Side-chain swaps in a minibinder against YjbR

The target is the YjbR protein from Actinomycetes.

Target sequence: MSSPADVPPEILDRLRPIVGQLPETYEEPAWIGVRWRIRARTVAHVYTPDVQRFPVYAQHVIDDAEPIVMTFRVPVEDLLGLTVAGFPYFRAPWGDNVAAAVLGAHTDWTEIVELLTDSYRELAPKFLAARLAPPGPAAGQPHHVSRRTPGVID

Starting binder sequence: SPAAKLKKEVKKFKGFIDDFQALMKELEGKISESAHSAVMHGIGPVLDYIKEDLLDVLDELEEMER

The two are predicted to dock like this:
């Protein structure tokens, strides 16, 4: 049991090694819940929203009165691909590059590592982002392949 | 200048959001729980992202002044 303002400790224990140890990130309280930022920009924010009052959550969090939601940055071109399959991801409509994930027992933490690392890359100065491993291949291509007509189809 | 005027108004709006947040923290337990929750669990998270957009606007205005 937790109050709407509280994030379960087990969720924070999962997130801190992922996002809390990226270069120069810092953890702080937000209006509610906990966020991690780089240079005053939010990499991830985890909180328990008021689902019944706000339809943006209610339409994606069926049968969960107290969901744990994490918002994070996604490149605009990737947002549709992430959210089109639905649960656990949805678009957070208060920015062009913000997505949300419902966190819980279903969470694919390997995928969360990839998403939060990419969120950091969207926001961090280039010299800090360069310290990380390259992001996964864009459009599924190795990083040394020259651009070609992908998927030659009818 | 028009850029200086815009920068001034953006800073005022960001400051208003900061003051509102500080007030809501002070009012915990002192006003209707329903009203407090609506702000803290609904409106506040959105305002945090608006503040970041305002910072981006300020950064852009400062770049134009170089």
């Amino acid at each position: 049991m937790s109050s709407p303002a509280d994030v379960p400790p087990e969720i924070l224990d999962r997130l801190r090694p992922i996002v809390g140890q990226l270069p120069e990130t810092y953890e702080e309280p937000a209006w509610i819940g906990v966020r991690w930022r780089i240079r005053a920009r939010t990499v991830a924010h985890v909180y328990t929203p008021d689902v019944q009052r706000f339809p943006v959550y209610a339409q994606h969090v069926i049968d969960d009165a107290e969901p744990i939601v994490m918002t994070f940055r996604v490149p605009v071109e990737d947002l549709l691909g992430l959210t089109v399959a639905g649960f656990p991801y949805f678009r957070a409509p208060w920015g062009d590059n913000v997505a949300a994930a419902v966190l819980g027992a279903h969470t694919d933490w390997t995928e969360i590592v990839e998403l939060l690392t990419d969120s950091y890359r969207e926001l961090a100065p280039k010299f800090l982002a360069a310290r990380l491993a390259p992001p996964g291949p864009a459009a599924g291509q190795p990083h040394h392949v020259s651009r070609r007509t992908p998927g030659v189809i009818d | 200048s028009p850029a200086a005027k815009l920068k001034k108004e953006v800073k005022k709006f960001k400051g208003f959001i900061d003051d509102f947040q500080a007030l809501m923290k002070e009012l915990e337990g002192k006003i209707s729980e329903s009203a407090h929750s609506a702000v803290m669990h609904g409106i506040g998270p959105v305002l945090d992202y608006i503040k970041e957009d305002l910072l981006d606007v300020l950064d852009e205005l400062e770049e134009m002044e170089r």

All structures and effects described here come from computer prediction, and none has been checked by experiment.

Round 1. Problem: What follows from Q21R in the binder's first helix and E52N in its second? Solution: Predicted binding is reduced, and no reliable pose emerges. In the parent sequence, Gln21 rests against target Trp31, while Glu52 forms salt bridges with target Arg37 and Arg73 and hydrogen bonds with target Thr42. Neutral asparagine cannot keep those bridges, a plausible cause, although either swap could contribute.

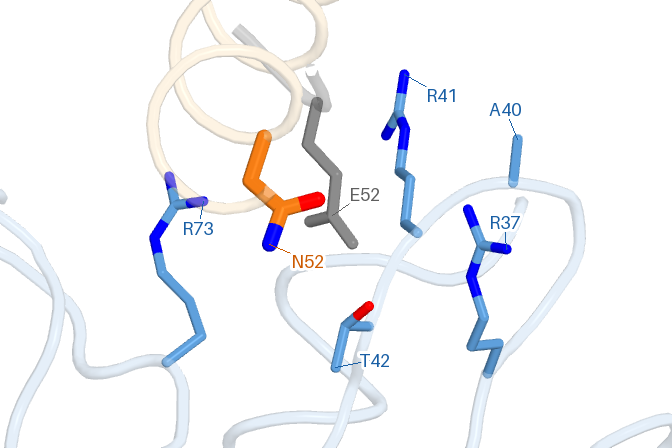
E52N near target Arg37, Thr42 and Arg73, with the old side chain gray, the new one orange and target residues blue. Here and below, any dashes link polar atoms that lie close in one sampled model; a bond that most other predictions lack is treated as absent in the text.

Round 2. Problem: How does D48Y, in the second helix, affect the complex? Solution: It is predicted to destabilize the complex. Binder Asp48 hydrogen-bonds to target Trp31 and pairs with target Arg35. The variant cannot be placed with confidence, but a bulky, uncharged ring probably suits this polar spot poorly.

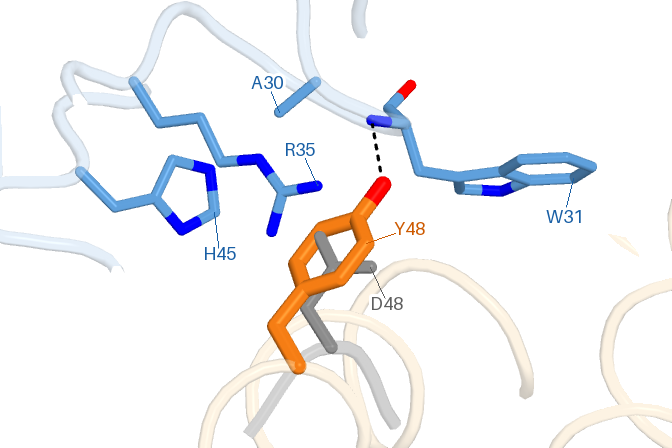
D48Y beside target Trp31, Arg35 and His45.

Round 3. Problem: What happens with A38D and E52D, both in the second helix? Solution: The variant is predicted to bind more weakly, and its placement is uncertain. Binder Ala38 had touched target Arg53. Aspartate at binder position 52 keeps the charge but may be too short to reach both target Arg37 and Arg73, though neither swap is tested alone.

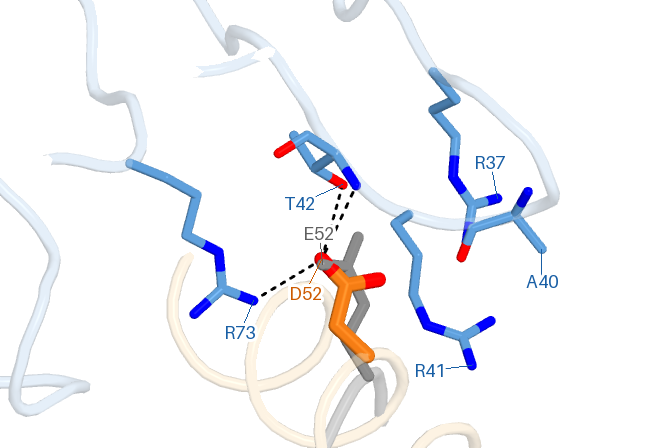
E52D among target Arg37, Thr42 and Arg73.

Round 4. Problem: Q21W and L55Y put an aromatic ring on each helix. What is the effect? Solution: The predicted effect is negative. Binder Gln21 had lain against target Trp31, and binder Leu55 against target Arg41. Larger rings might crowd either site, but there is no dependable pose to show it.

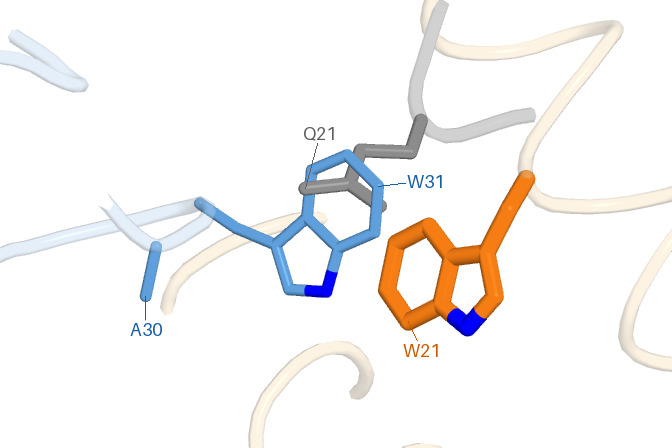
Q21W next to target Ala30 and Trp31.

Round 5. Problem: How does F20L, in the first helix, fare? Solution: It is predicted to bind far more tightly and becomes the parent sequence. Binder Phe20 leaned on target Trp31, whereas Leu20 has no steady contact. Binder Pro45 shifts from target Ile32 and His45 to Trp31 and Trp94, and binder His41 moves its hydrogen bond from the backbone of target Thr48 to that of Asp50. The smaller side chain may let the second helix settle more favorably.

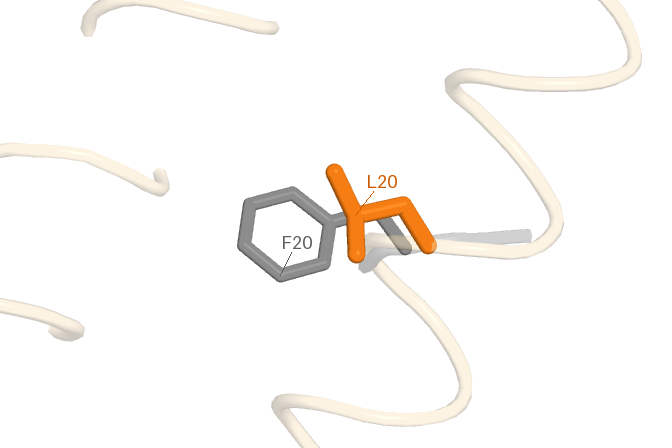
F20L, with the old binder laid onto the new pose and no target residue near enough to draw.

Round 6. Problem: What do A22E in the first helix and L55I in the second do? Solution: Predicted binding is sharply reduced. Binder position 22 has no steady contact either way. Ile55 only grazes target Arg41, where leucine packed, and binder Pro45 loses target Trp94. Isoleucine's branch near the backbone may fit poorly here, though the swaps cannot be separated.

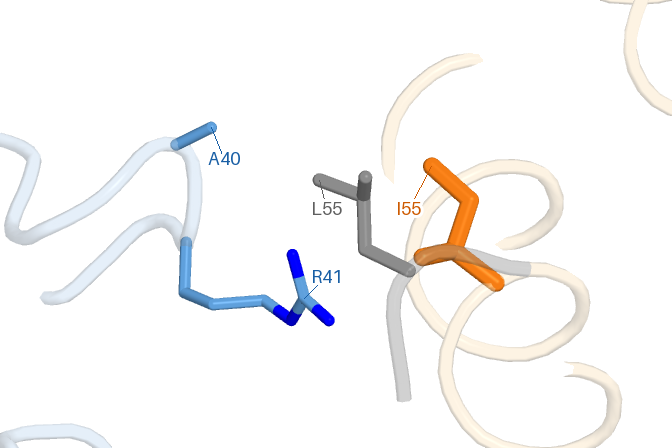
L55I beside target Ala40 and Arg41.

Round 7. Problem: What comes of H41N and D59K along the second helix? Solution: They are predicted to destabilize the complex greatly. Binder Asn41 keeps histidine's hydrogen bond to the backbone of target Asp50 but loses target Pro49 and Phe54. Binder Lys59 gives up aspartate's salt bridge to target Arg41, and binder Lys51 now sits near the like-charged target Arg37. Both thinner packing and poorer charge matching probably contribute.

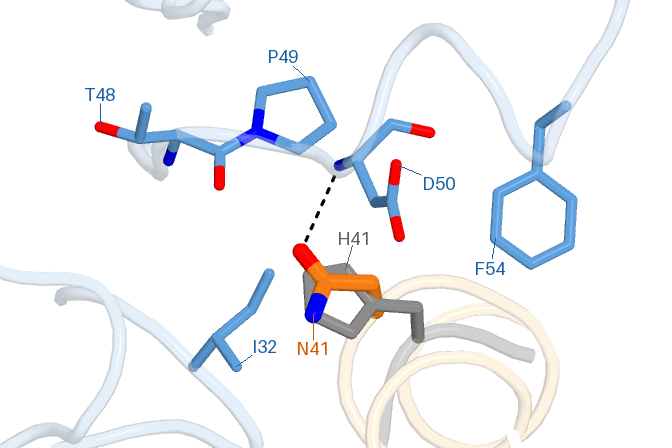
H41N with target Ile32, Pro49, Asp50 and Phe54.

Round 8. Problem: How do the second-helix swaps V39L and Y49A turn out? Solution: The predicted effect is strongly negative. Binder Tyr49 covered target Arg73, Trp94 and Val98, of which alanine reaches only Trp94. Binder position 39 loses target Trp31, and binder Pro45 loses both tryptophans. Removing the broad ring is a likely cause, though not an isolated one.

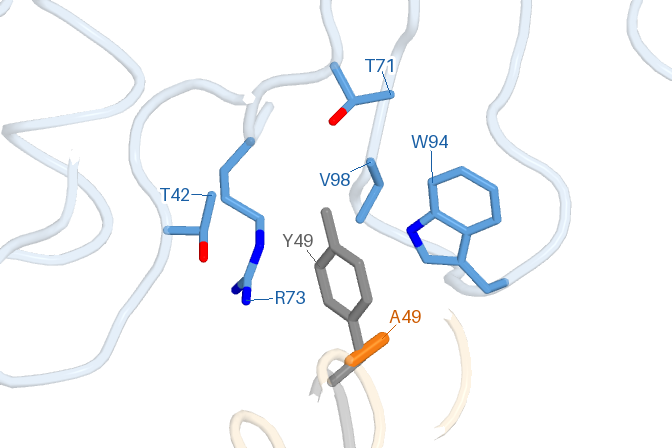
Y49A facing target Arg73, Trp94 and Val98.

Round 9. Problem: What results from V10I in the first helix with V46S in the second? Solution: Predicted binding is improved, and both swaps join the parent sequence. Binder position 10 has no steady target contact before or after, and Ser46 only brushes target Trp94, against which valine packed. The contacts do not explain the gain.

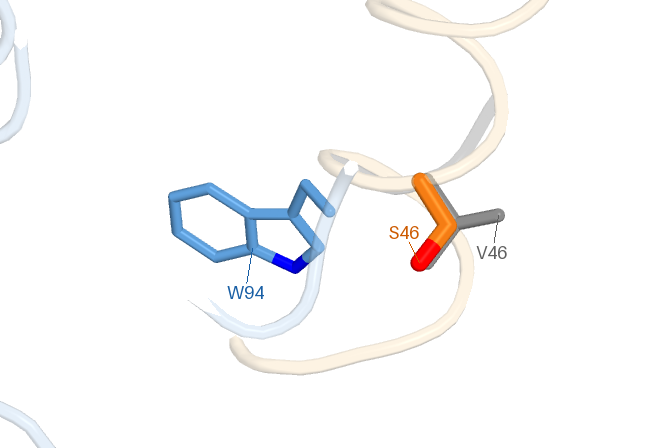
V46S near target Trp94.

Round 10. Problem: How does the binder respond to Q21M and E52K? Solution: It is predicted to bind far more weakly, with no trustworthy pose. Lysine puts a positive charge where binder Glu52 bridged target Arg37 and Arg73, so repulsion is a reasonable inference. Replacing binder Gln21 beside target Trp31 may also matter.

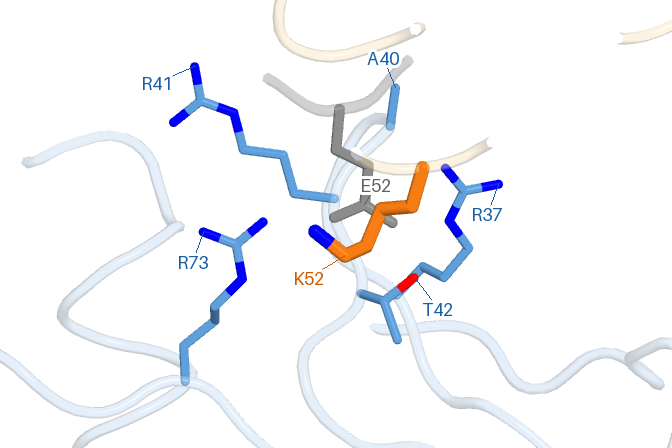
E52K with target Arg37, Arg41, Thr42 and Arg73.

Round 11. Problem: H36F and H41F replace two second-helix histidines. What follows? Solution: Predicted binding is greatly reduced. Binder His36 had only skimmed target Met1. Binder Phe41 keeps histidine's packing partners and adds target Tyr47, but its ring cannot hydrogen-bond to the backbone of target Asp50. Binder Gln21, Lys25 and Val39 also leave target Trp31. Extra nonpolar contact apparently fails to offset these losses.

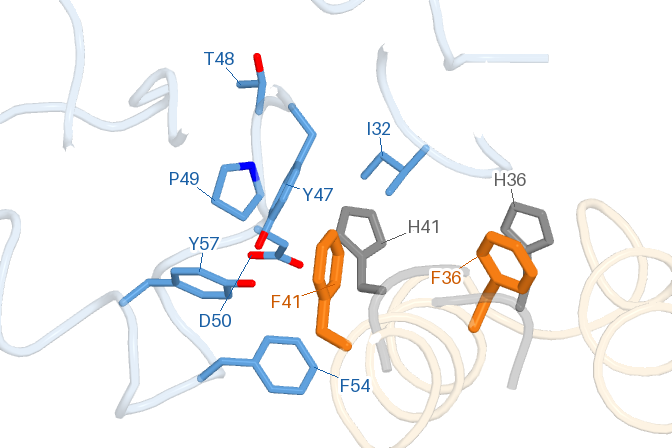
H41F and H36F, with target Ile32, Tyr47, Pro49, Asp50 and Phe54.

Round 12. Problem: What is the effect of E28K in the binder's loop and E60D in its second helix? Solution: The pair is predicted to stabilize the complex and enters the parent sequence. Neither position steadily touches the target, so any benefit is presumably indirect. Binder Leu20 gains target Trp31 as binder Met24, Lys25 and Val39 lose it. Binder Ala38 meets target Arg53, and the backbone of binder His41 hydrogen-bonds to target Trp94.

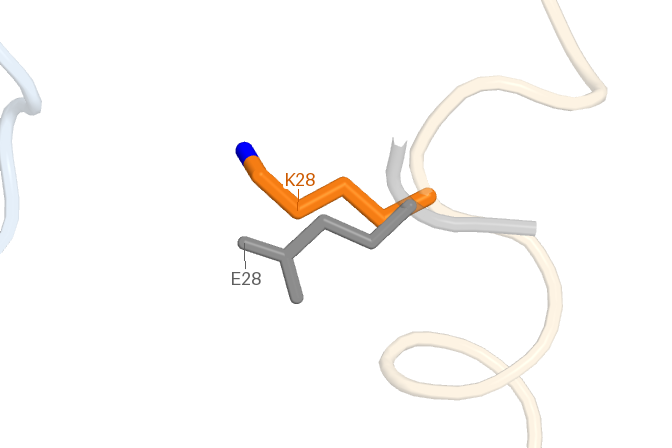
E28K, with no target residue close enough to draw.

Round 13. Problem: What do V39I and E52R in the second helix bring? Solution: The predicted effect is strongly negative, and the pose is unresolved. Binder Val39 was hardly touching target Trp31, whereas binder Glu52 paired with target Arg37 and Arg73. Charge reversal is therefore the likelier cause, as it was with lysine.

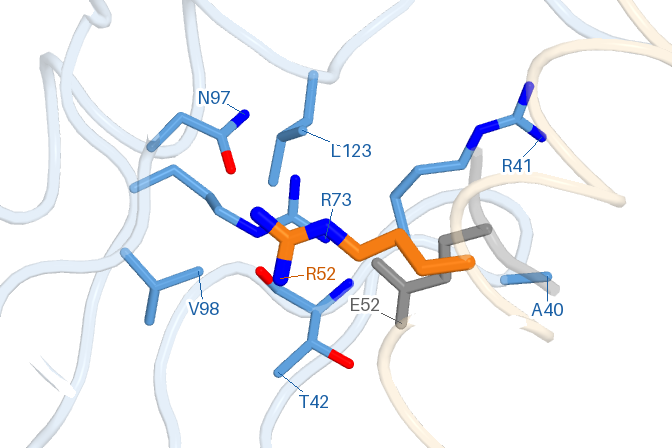
E52R laid onto the earlier design's pose, near target Arg41, Thr42 and Arg73.

Round 14. Problem: How do S37V and E63D, toward opposite ends of the second helix, fare? Solution: The variant is predicted to bind more weakly. Binder Val37 trades serine's hydrogen bond to target Asp50 for packing against target Asp50, Arg53 and Phe54, and the contact changes of round 12 reverse. Binder position 63 has no steady contact, so the lost hydroxyl seems the better explanation.

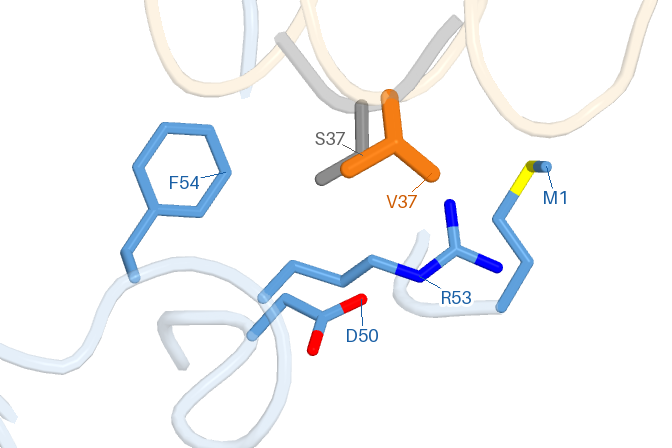
S37V beside target Asp50, Arg53 and Phe54.

Round 15. Problem: What does S34E do, early in the second helix? Solution: It is predicted to destabilize the complex severely. Binder Ser34 hydrogen-bonds to target Arg53. Glutamate could in principle form a salt bridge there, yet no reliable pose appears. The site may need a short side chain more than an opposite charge.

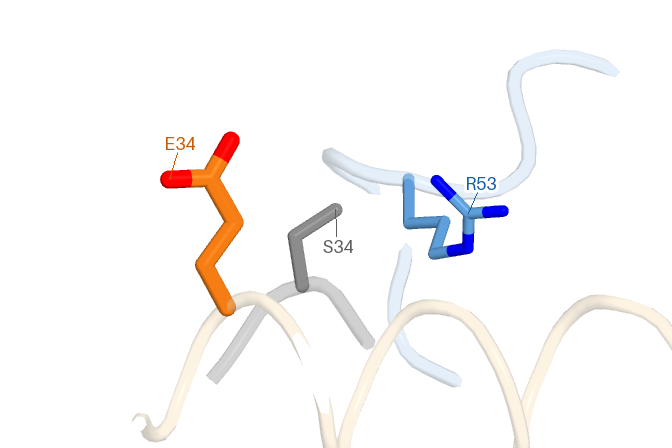
S34E laid onto the earlier design's pose, beside target Arg53.

Round 16. Problem: What happens when P45L accompanies E52N in the second helix? Solution: Predicted binding is much reduced, and the binder cannot be placed confidently. Binder Pro45 had nestled against target Trp31 and Trp94. Leucine may disturb that fit, while asparagine removes the charge facing target Arg37 and Arg73. Each swap's share is unknown.

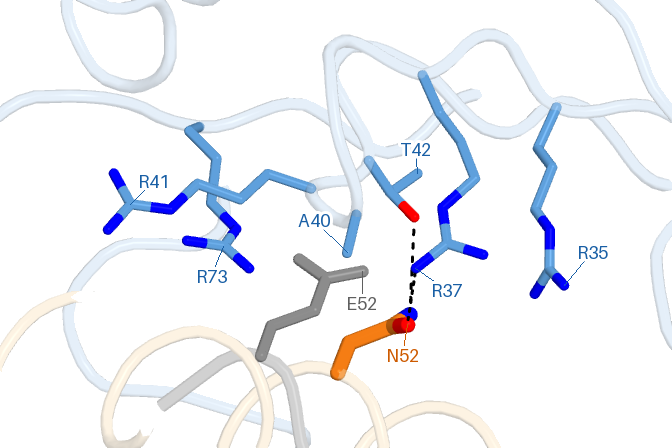
E52N among target Arg35, Arg37, Thr42 and Arg73.

The best design overall comes from round 12 and carries V10I, F20L, E28K, V46S and E60D. It is predicted to bind far more tightly than the start, with a confidently modelled interface.

Final binder sequence: SPAAKLKKEIKKFKGFIDDLQALMKELKGKISESAHSAVMHGIGPSLDYIKEDLLDVLDDLEEMER

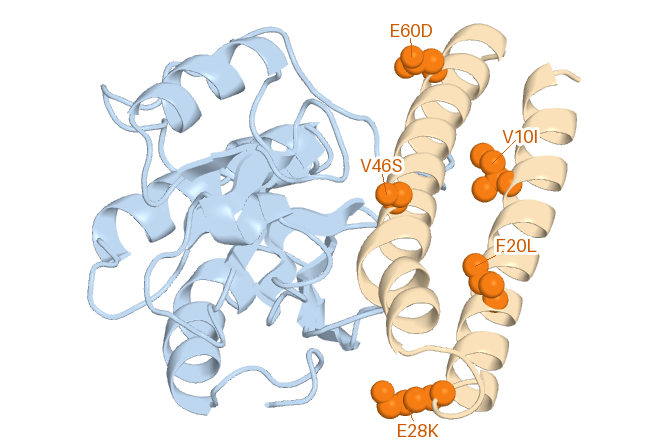
The final complex, with the target pale blue, the binder pale orange and side chains that differ from the start as orange spheres.

The predictions favor an acidic second helix facing the target's arginines: binder Asp48 for Arg35, Glu52 for Arg37 and Arg73, and Asp56 and Asp59 for Arg41. They also favor keeping binder Pro45 against the two target tryptophans, binder Tyr49 across target Trp94 and Val98, and binder Leu55 along target Arg41. The target loop holding Asp50 and Arg53 appears to suit small hydrogen-bonding serines at binder positions 34 and 37, and a histidine at 41 that both packs and hydrogen-bonds. On the binder's first helix, Ile17, Leu20 and Gln21 meet target Trp31, with leucine clearly preferred to phenylalanine at position 20.

The predictions argue against tyrosine at binder position 48 and glutamate at 34. On the less direct evidence of paired swaps, they also disfavor shortening, neutralizing or reversing Glu52, removing the Tyr49 ring, and trading hydrogen bonds for nonpolar contact at positions 37 and 41.